# Fitting a minibinder to a DUF2867 protein

The surface covered by this binder is mostly helical, with aromatic and aliphatic side chains bordered by arginines. It belongs to a DUF2867 domain-containing protein from Thalassospira, and the sequence used may be just one domain.

Target sequence: MRHRASMRPVAIPHPAMPEGDWGDCFSITTSASGLTPEIAARQIMGSRPDWVVRLMLMRDFLMRPFGLKSGMHEPENPDVIGIFPVITRDETSIILGLNDRHLDFRLVIELEPAGNDQTQIHTTTIVKRHNIFGRLYLATITPFHNRIVPAMLNSAYAA

The starting design is an 81-residue minibinder with three helices: DYSKEFTEVFEELLKKLGKKNKKLYKKYKKLFKKYVKKAEKFEKLLDDLDDDIDDDDADEIYEEAEEIFEFPYEIFLEFSK

This is the structural model for those sequences.
């Protein structure tokens, strides 16, 4: 039986960004071995279906005037997974994120043992919305986010 | 819910526009009704997606997404003037 991504509750404030005022979490259970938070992050970010990649590029292009960092970072910061800088690494989690004029976000990838040689992978998104444009942006992209994150988890681990 | 959250943010912006420029208020109030219908269609399109989508399905998603992003982008530009 394939495990598929599902939504999980998230507590606010969250330690990854205590100032955050919005959050969600999607989780998947896997039998994959040899996982670390960094490996999971790279597999999730590398497992984007083509339609997801193209949709993300379109979003980034059209939303550039909001002043959001669309993921093209200067080469001087090599510590990047997918398009996002790494903020923190721990034994059980890795935190990616960006700060911007209109909103800050953190993507937290955590591993939790699930018994029977299985692991739960939690992807938690925490956002601080600085102003009404940050609220507008998040409200606009939320339906995409709600499809993209589970699709990436399923693409990486549901097979 | 996407529709509820966006509606609340939009009504707040629309109230601010009404204080500054009644012509813009009337314009965006009219456009908002069209936008809500497009956003509802898009949410349903996303909800009905299978694991395997073909090129025609992908093209439809791109077309609807462009329309969904156009409205907030226009609002942002007007408020930034």
């Amino acid at each position: 039986m394939r495990h598929r991504a599902s939504m999980r509750p998230v507590a606010i404030p969250h330690p990854a960004m205590p100032e955050g005022d919005w959050g969600d979490c999607f989780s998947i259970t896997t039998s994959a071995s040899g996982l670390t938070p960094e490996i999971a992050a790279r597999q999730i970010m590398g497992s984007r279906p083509d339609w997801v990649v193209r949709l993300m590029l379109m979003r980034d292009f059209l939303m550039r005037p909001f002043g959001l960092k669309s993921g093209m970072h200067e080469p001087e910061n090599p510590d990047v997974i997918g398009i996002f800088p790494v903020i923190t690494r721990d034994e059980t989690s890795i935190i990616l994120g960006l700060n911007d004029r209109h909103l800050d976000f953190r993507l937290v990838i955590e591993l939790e043992p699930a018994g029977n040689d299985q692991t739960q992978i939690h992807t938690t998104t925490i956002v601080k919305r600085h102003n009404i444009f940050g609220r507008l942006y998040l409200a606009t992209i939320t339906p995409f986010h709600n499809r993209i994150v589970p699709a990436m988890l399923n693409s990486a681990y549901a097979a | 819910d996407y529709s509820k959250e966006f509606t609340e943010v939009f009504e707040e912006l629309l109230k601010k526009l009404g204080k500054k420029n009644k012509k813009l208020y009337k314009k965006y109030k009219k456009l908002f009704k069209k936008y809500v219908k497009k956003a509802e269609k898009f949410e349903k399109l996303l909800d009905d997606l299978d694991d395997d989508i073909d090129d025609d399905d992908a093209d439809e998603i791109y077309e609807e997404a462009e329309e969904i992003f156009e409205f907030p982008y226009e609002i942002f530009l007007e408020f930034s003037k």

All structures here are computed, and the effect of each edit is inferred from a model of the interface rather than measured. Each mutant is made from, and compared with, the best design so far, called the current lead. Edits always refer to binder residues.

## Glu5Val/Glu12Gln

Which direction does binding move with Glu5Val/Glu12Gln?

Prediction: Sharply downward. In the starting design, these helix 1 glutamates form salt bridges with the target, Glu5 with Arg129 and Glu12 with Arg135. Both replacements are uncharged, so lost charge pairing is a likely cause, though the mutant cannot be placed reliably on the target.

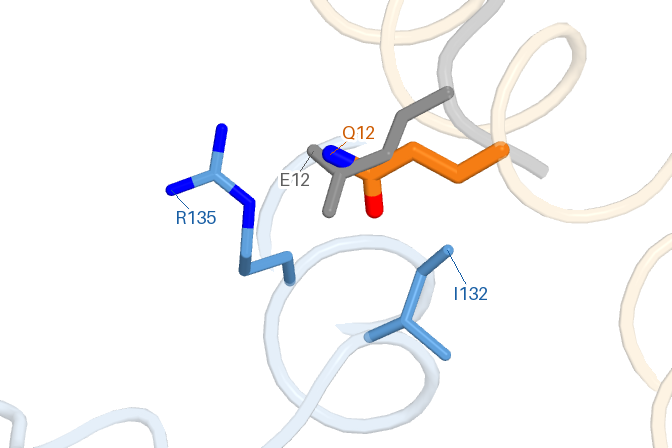
Glu12Gln beside target Ile132 and Arg135, with the old side chain gray, the new one orange and target residues blue. Only one of the repeated predictions is pictured each time, with dashes for its possible hydrogen bonds; some don't hold up in repeat predictions, and the text doesn't count them.

## Phe42Trp/Tyr62Arg

How is the thermodynamic favourability of binding affected by Phe42Trp/Tyr62Arg?

Prediction: It goes down. Binder Phe42, in helix 2, rests on target Phe144, while binder Tyr62, in helix 3, covers target Trp51, Arg54 and Met58. Tryptophan may be too bulky, or arginine may be repelled by Arg54. With the mutant's position uncertain, both remain guesses.

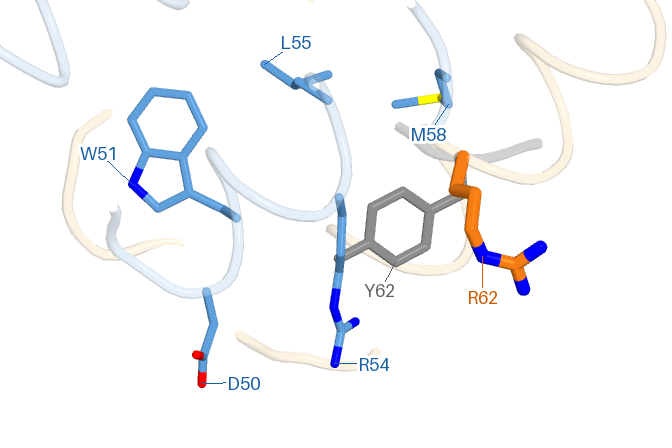
Tyr62Arg with target Trp51, Arg54 and Met58.

## Lys16Val/Tyr62Gln

What's the effect of Lys16Val/Tyr62Gln on binding to the target?

Prediction: Negative. Binder Lys16, in helix 1, only grazes target Ile132, so suspicion falls on Tyr62. No dependable binding geometry emerges, but both replacements at 62 remove a ring that plausibly suits the target's tryptophan and methionine.

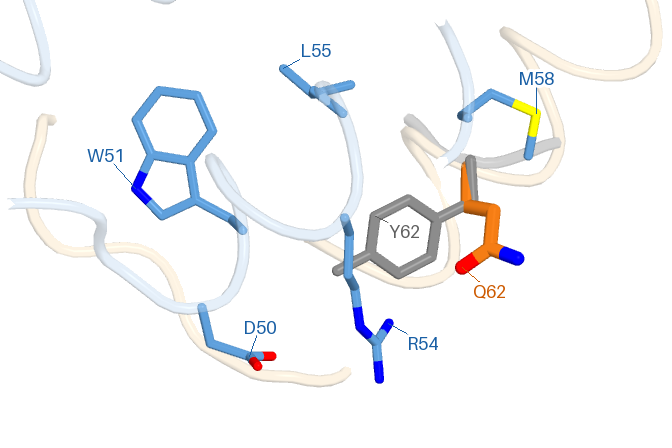
Tyr62Gln with target Trp51, Arg54 and Met58.

## Glu5Arg

What does Glu5Arg do to binding?

Prediction: It weakens binding. This lone edit puts a positive charge where glutamate pairs with target Arg129 and touches Ala139. The model cannot settle on a placement, but together with Glu5Val/Glu12Gln the result suggests that an acid belongs here. The starting design remains the current lead.

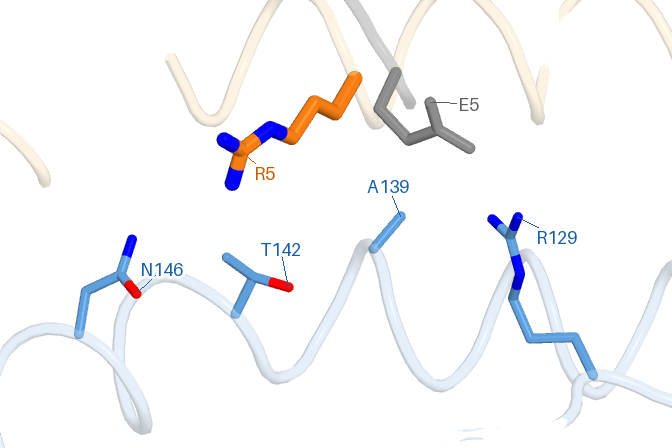
Glu5Arg near target Arg129 and Ala139.

## Asp47Glu

Which direction does binding move with Asp47Glu?

Prediction: Upward. This helix 2 edit keeps the charge and adds one methylene. Neither side chain holds a steady target contact, so any effect is probably indirect: nearby, the binder's loop residue Asp51 gains a backbone hydrogen bond to target Trp51. The mutant becomes the current lead.

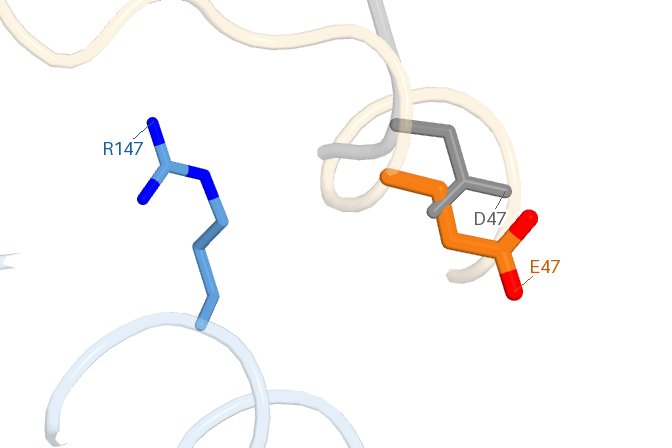
Asp47Glu with target Arg147.

## Asp59Val/Tyr73Lys

How is the thermodynamic favourability of binding affected by Asp59Val/Tyr73Lys?

Prediction: It goes up. Both sites are in helix 3. Binder position 59 stays clear of the target, while Lys73 lies against target Pro65, as the tyrosine did. Binder Leu77 now reaches Pro65 too, perhaps because flexible lysine leaves more room. Neither edit can be credited alone, and both are carried forward.

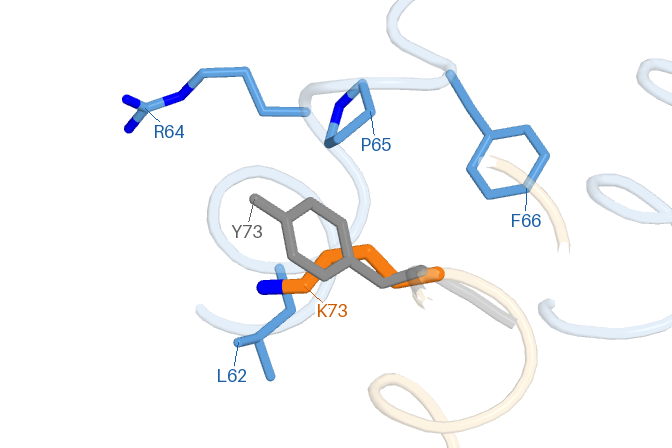
Tyr73Lys beside target Pro65 and Phe66.

## Tyr2Ser/Leu46Tyr

What's the effect of Tyr2Ser/Leu46Tyr on binding to the target?

Prediction: Negative, and strongly so. In the current lead, Tyr2 in helix 1 covers target Ala139, Thr140 and Pro143. Binder Leu46 in helix 2 meets target Pro143 and Arg147, with a backbone hydrogen bond to the latter. Shrinking one side chain and enlarging the other may spoil this shared patch, but the mutant's placement is too uncertain to tell.

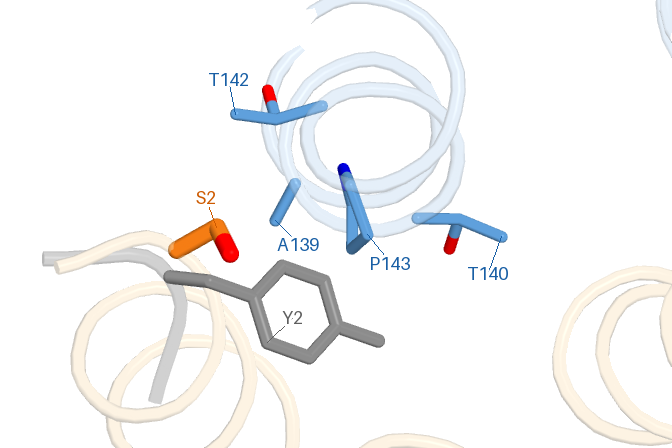
Tyr2Ser with target Ala139, Thr140 and Pro143.

## Leu13Ile/Lys73Tyr

What does Leu13Ile/Lys73Tyr do to binding?

Prediction: It weakens binding. In helix 1, Ile13 keeps leucine's contact with target Ile132 and adds Leu136. The restored Tyr73 still meets target Pro65, but binder Leu77 loses its hold there. This fits the idea that a ring at 73 hinders Leu77, although isoleucine's lower helix propensity could also contribute.

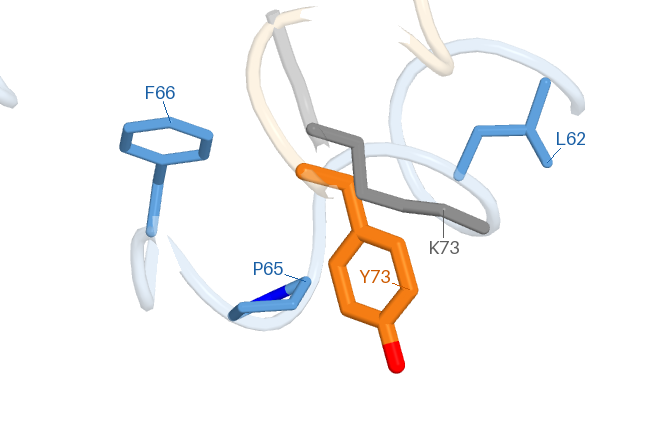
Lys73Tyr with target Leu62, Pro65 and Phe66.

## Phe69His/Lys73Arg

Which direction does binding move with Phe69His/Lys73Arg?

Prediction: Steeply downward. Binder Phe69, in helix 3, sits among target Arg59, Leu62, Met63, Thr140 and Phe144. Histidine retains only Leu62 and Thr140, whereas Arg73 preserves the contact with target Pro65. The likelier cause is the smaller, more polar ring in a largely hydrophobic site.

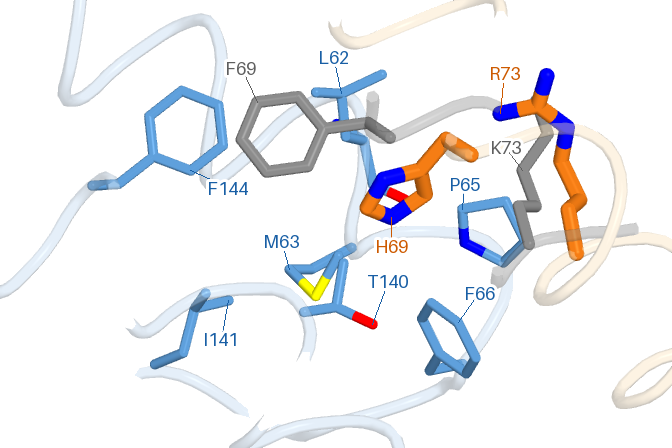
Phe69His/Lys73Arg with target Leu62, Met63, Pro65, Thr140 and Phe144.

## Phe42Leu/Asp51Pro

How is the thermodynamic favourability of binding affected by Phe42Leu/Asp51Pro?

Prediction: It goes down a long way. Binder Leu42 still touches target Phe144, and Pro51 keeps the backbone hydrogen bond to target Trp51. Gone, however, are Asp51's salt bridges to target Arg4 and Arg147, its hydrogen bond to Asn154 and its contact with Ala151. Losing that mostly polar network probably explains much of the drop.

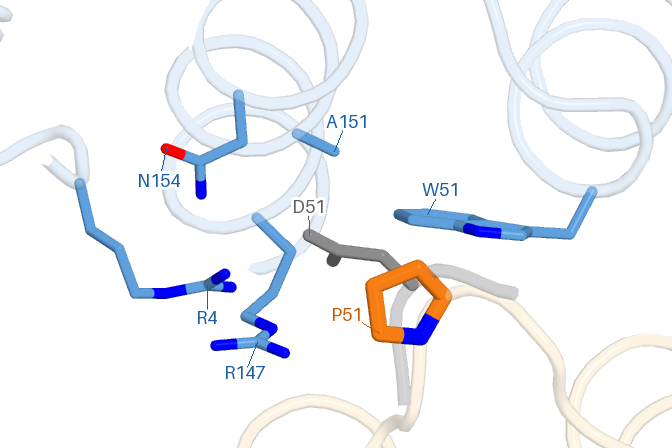
Asp51Pro with target Arg4, Trp51, Arg147 and Asn154.

## Phe6Tyr/Phe76Met

What's the effect of Phe6Tyr/Phe76Met on binding to the target?

Prediction: Negative. In helix 1, Tyr6 keeps target Ala139 but trades Leu136 for Thr140. In helix 3, Met76 keeps target Phe66 and Phe133 but lets go of Pro65. Each edit gives up a nonpolar contact, and either could be responsible.

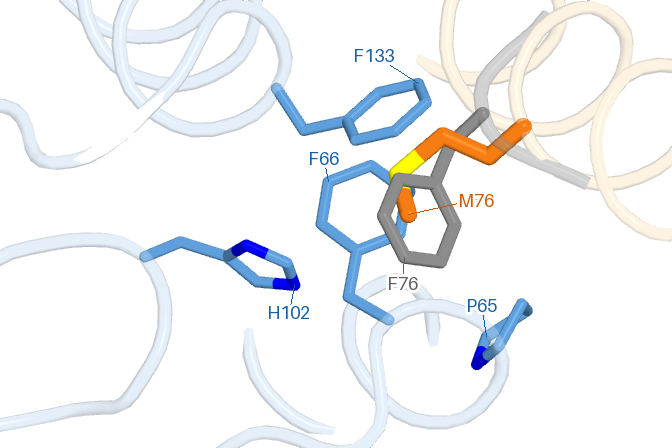
Phe76Met with target Pro65, Phe66 and Phe133.

## Val9Ile/Phe76Tyr

What does Val9Ile/Phe76Tyr do to binding?

Prediction: It strengthens binding. Ile9, in helix 1, brings slightly more bulk to valine's target partners, Ile132, Arg135 and Leu136. Tyr76 keeps the ring against target Pro65, Phe66 and Phe133 and adds a hydrogen bond to His102. Either edit may help.

Elsewhere, binder Glu8 pairs with target Arg135 and binder Phe10 reaches target Leu136. Target Phe144 gains binder Leu46 but loses Phe42, Ala65 and Phe69. Both edits join the current lead.

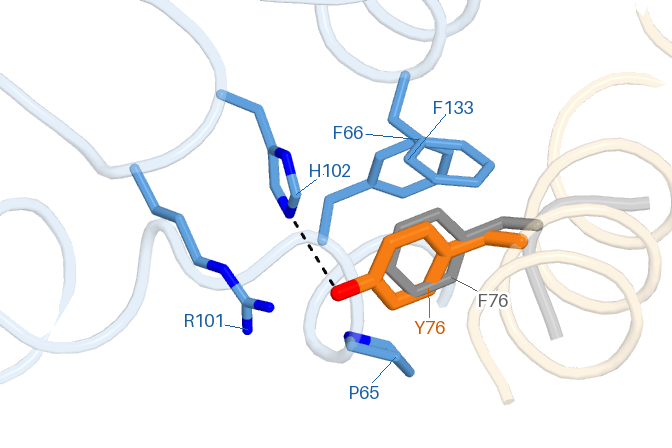
Phe76Tyr with target Pro65, Phe66, His102 and Phe133.

## Asp51Glu/Ile53Phe

Which direction does binding move with Asp51Glu/Ile53Phe?

Prediction: Downward. Both edits lie in the loop before helix 3. Glu51 touches target Trp51 but loses aspartate's polar bonds to Trp51, Arg147 and Asn154. Phe53 keeps isoleucine's contact with target Trp51 and adds Arg54, while binder Phe6 loses its target contacts. Charge alone seems insufficient at 51, where length may matter too.

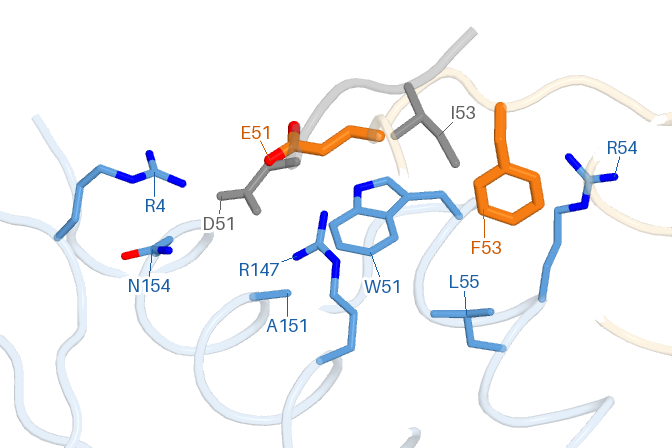
Asp51Glu/Ile53Phe with target Trp51, Arg54, Arg147 and Asn154.

## Tyr2Ser

How is the thermodynamic favourability of binding affected by Tyr2Ser?

Prediction: It is essentially unaffected. Tyrosine in the current lead lies on target Thr142 and Pro143, while serine merely brushes Ala139 and Pro143. The ring appears dispensable, which points to Leu46Tyr as the problem in the earlier pair, though the background has since changed. The current lead keeps Tyr2.

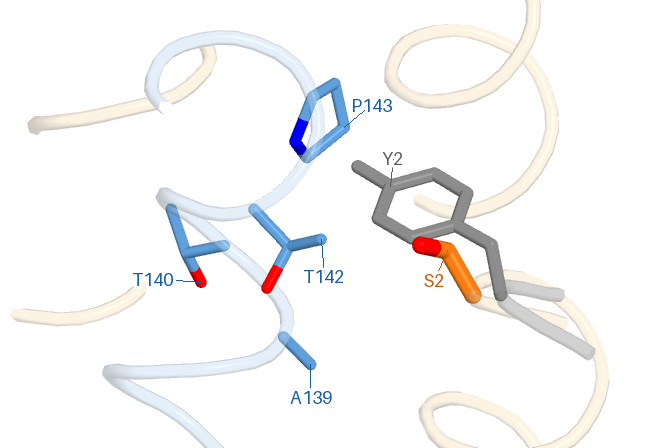
Tyr2Ser with target Ala139, Thr142 and Pro143.

## Phe6Ile/Glu40Lys

What's the effect of Phe6Ile/Glu40Lys on binding to the target?

Prediction: Negative. Binder Phe6 spans target Leu136, Ala139 and Thr140, but isoleucine reaches only Ala139. The hydrogen bond from binder Tyr76 to target His102 also disappears. Position 40, in helix 2, has no lasting target contact with either charge, so Phe6Ile is the stronger suspect.

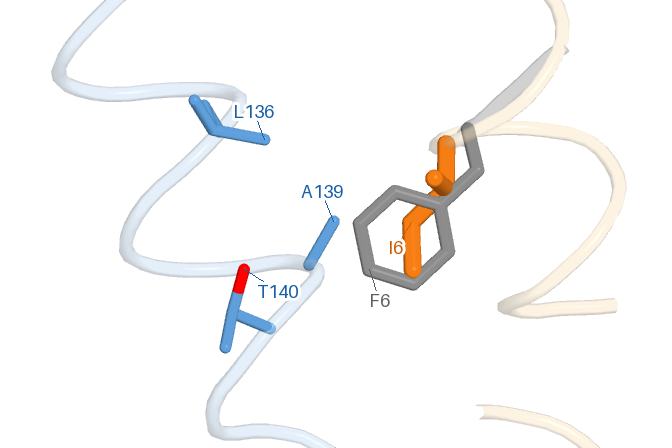
Phe6Ile with target Leu136, Ala139 and Thr140.

## Asp51His/Ile68Val

What does Asp51His/Ile68Val do to binding?

Prediction: It weakens binding greatly. His51 only skims target Trp51, and aspartate's links to Arg147, Ala151 and Asn154 are lost. Binder position 68, in helix 3, is marginal to target Thr140 before and after. As with proline and glutamate, the probable cost is the broken network around position 51.

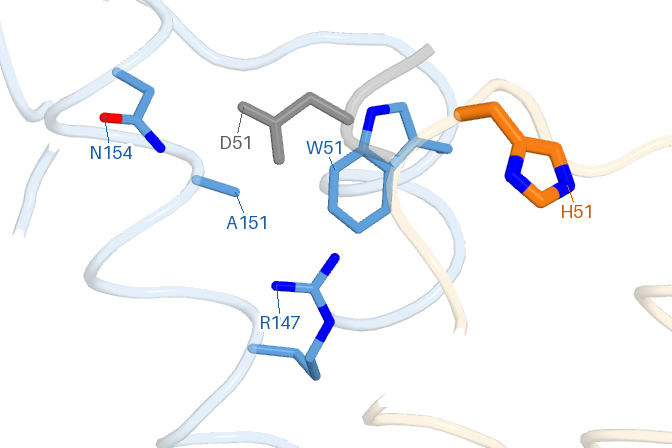
Asp51His with target Trp51, Arg147, Ala151 and Asn154.

## Glu66Lys

Which direction does binding move with Glu66Lys?

Prediction: Nowhere; it stays about flat. Either side chain at this helix 3 position rests on target Leu62, and binder Glu70 joins it in the mutant. The contact presumably uses the carbon chain, leaving the charge with little to do. The edit is not kept.

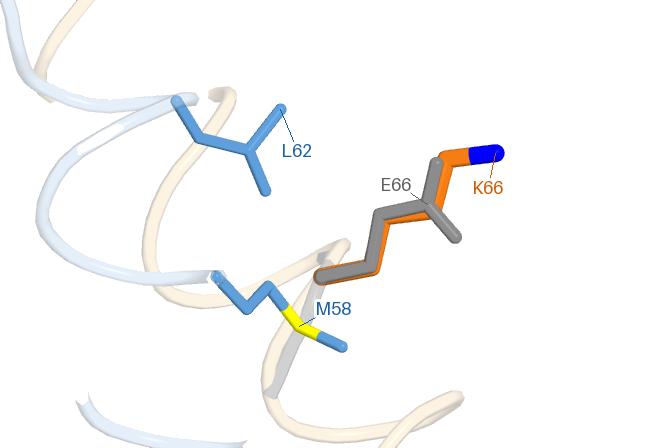
Glu66Lys with target Met58 and Leu62.

## The resulting design

The best design overall carries Val9Ile/Asp47Glu/Asp59Val/Tyr73Lys/Phe76Tyr. Its interface is modelled with confidence, and it is predicted to bind far better than the starting design.

Final sequence: DYSKEFTEIFEELLKKLGKKNKKLYKKYKKLFKKYVKKAEKFEKLLEDLDDDIDDDDAVEIYEEAEEIFEFPKEIYLEFSK

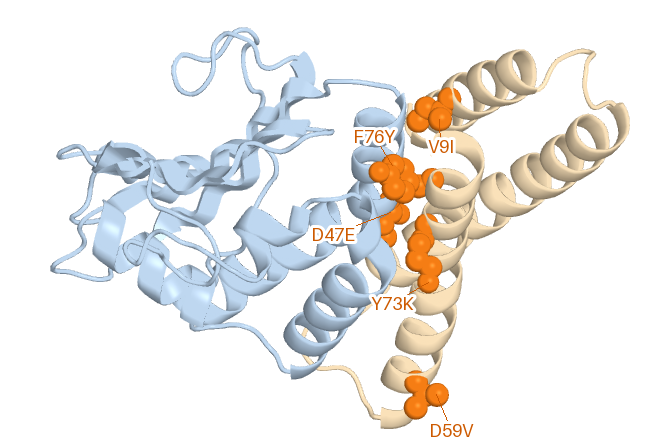
The whole final complex, with the target pale blue, the binder pale orange and the side chains changed from the start as orange spheres.

## What this target wants from a binder

The predictions favor a hydrophobic centre with well-placed acids around it. Most edits came in pairs, so many individual preferences are inferences.

In the centre, they favor binder Phe69 against target Met58, Leu62 and Met63, Phe6 against target Leu136, and Tyr62 against target Trp51 and Met58. Medium-sized aliphatic residues suit binder positions 9, beside target Ile132, and 46, beside target Pro143. Near target Pro65, the favored arrangement is a flexible Lys73, with Leu77 and a Tyr76 that can hydrogen bond to target His102.

Around the edge, they favor binder Glu5, Glu8 and Glu12 facing target Arg129 and Arg135, and a short acid, Asp51, meeting target Arg147 and Asn154. Glu47 and Val59 are carried along without any steady contact to explain a benefit.

The predictions argue against removing or reversing the charge at binder position 5, replacing Asp51 even with glutamate, giving up the rings at 6, 62 or 76, putting a polar ring at 69, or enlarging Leu46. Positions 2 and 66 look more forgiving, accepting serine and lysine with little predicted change.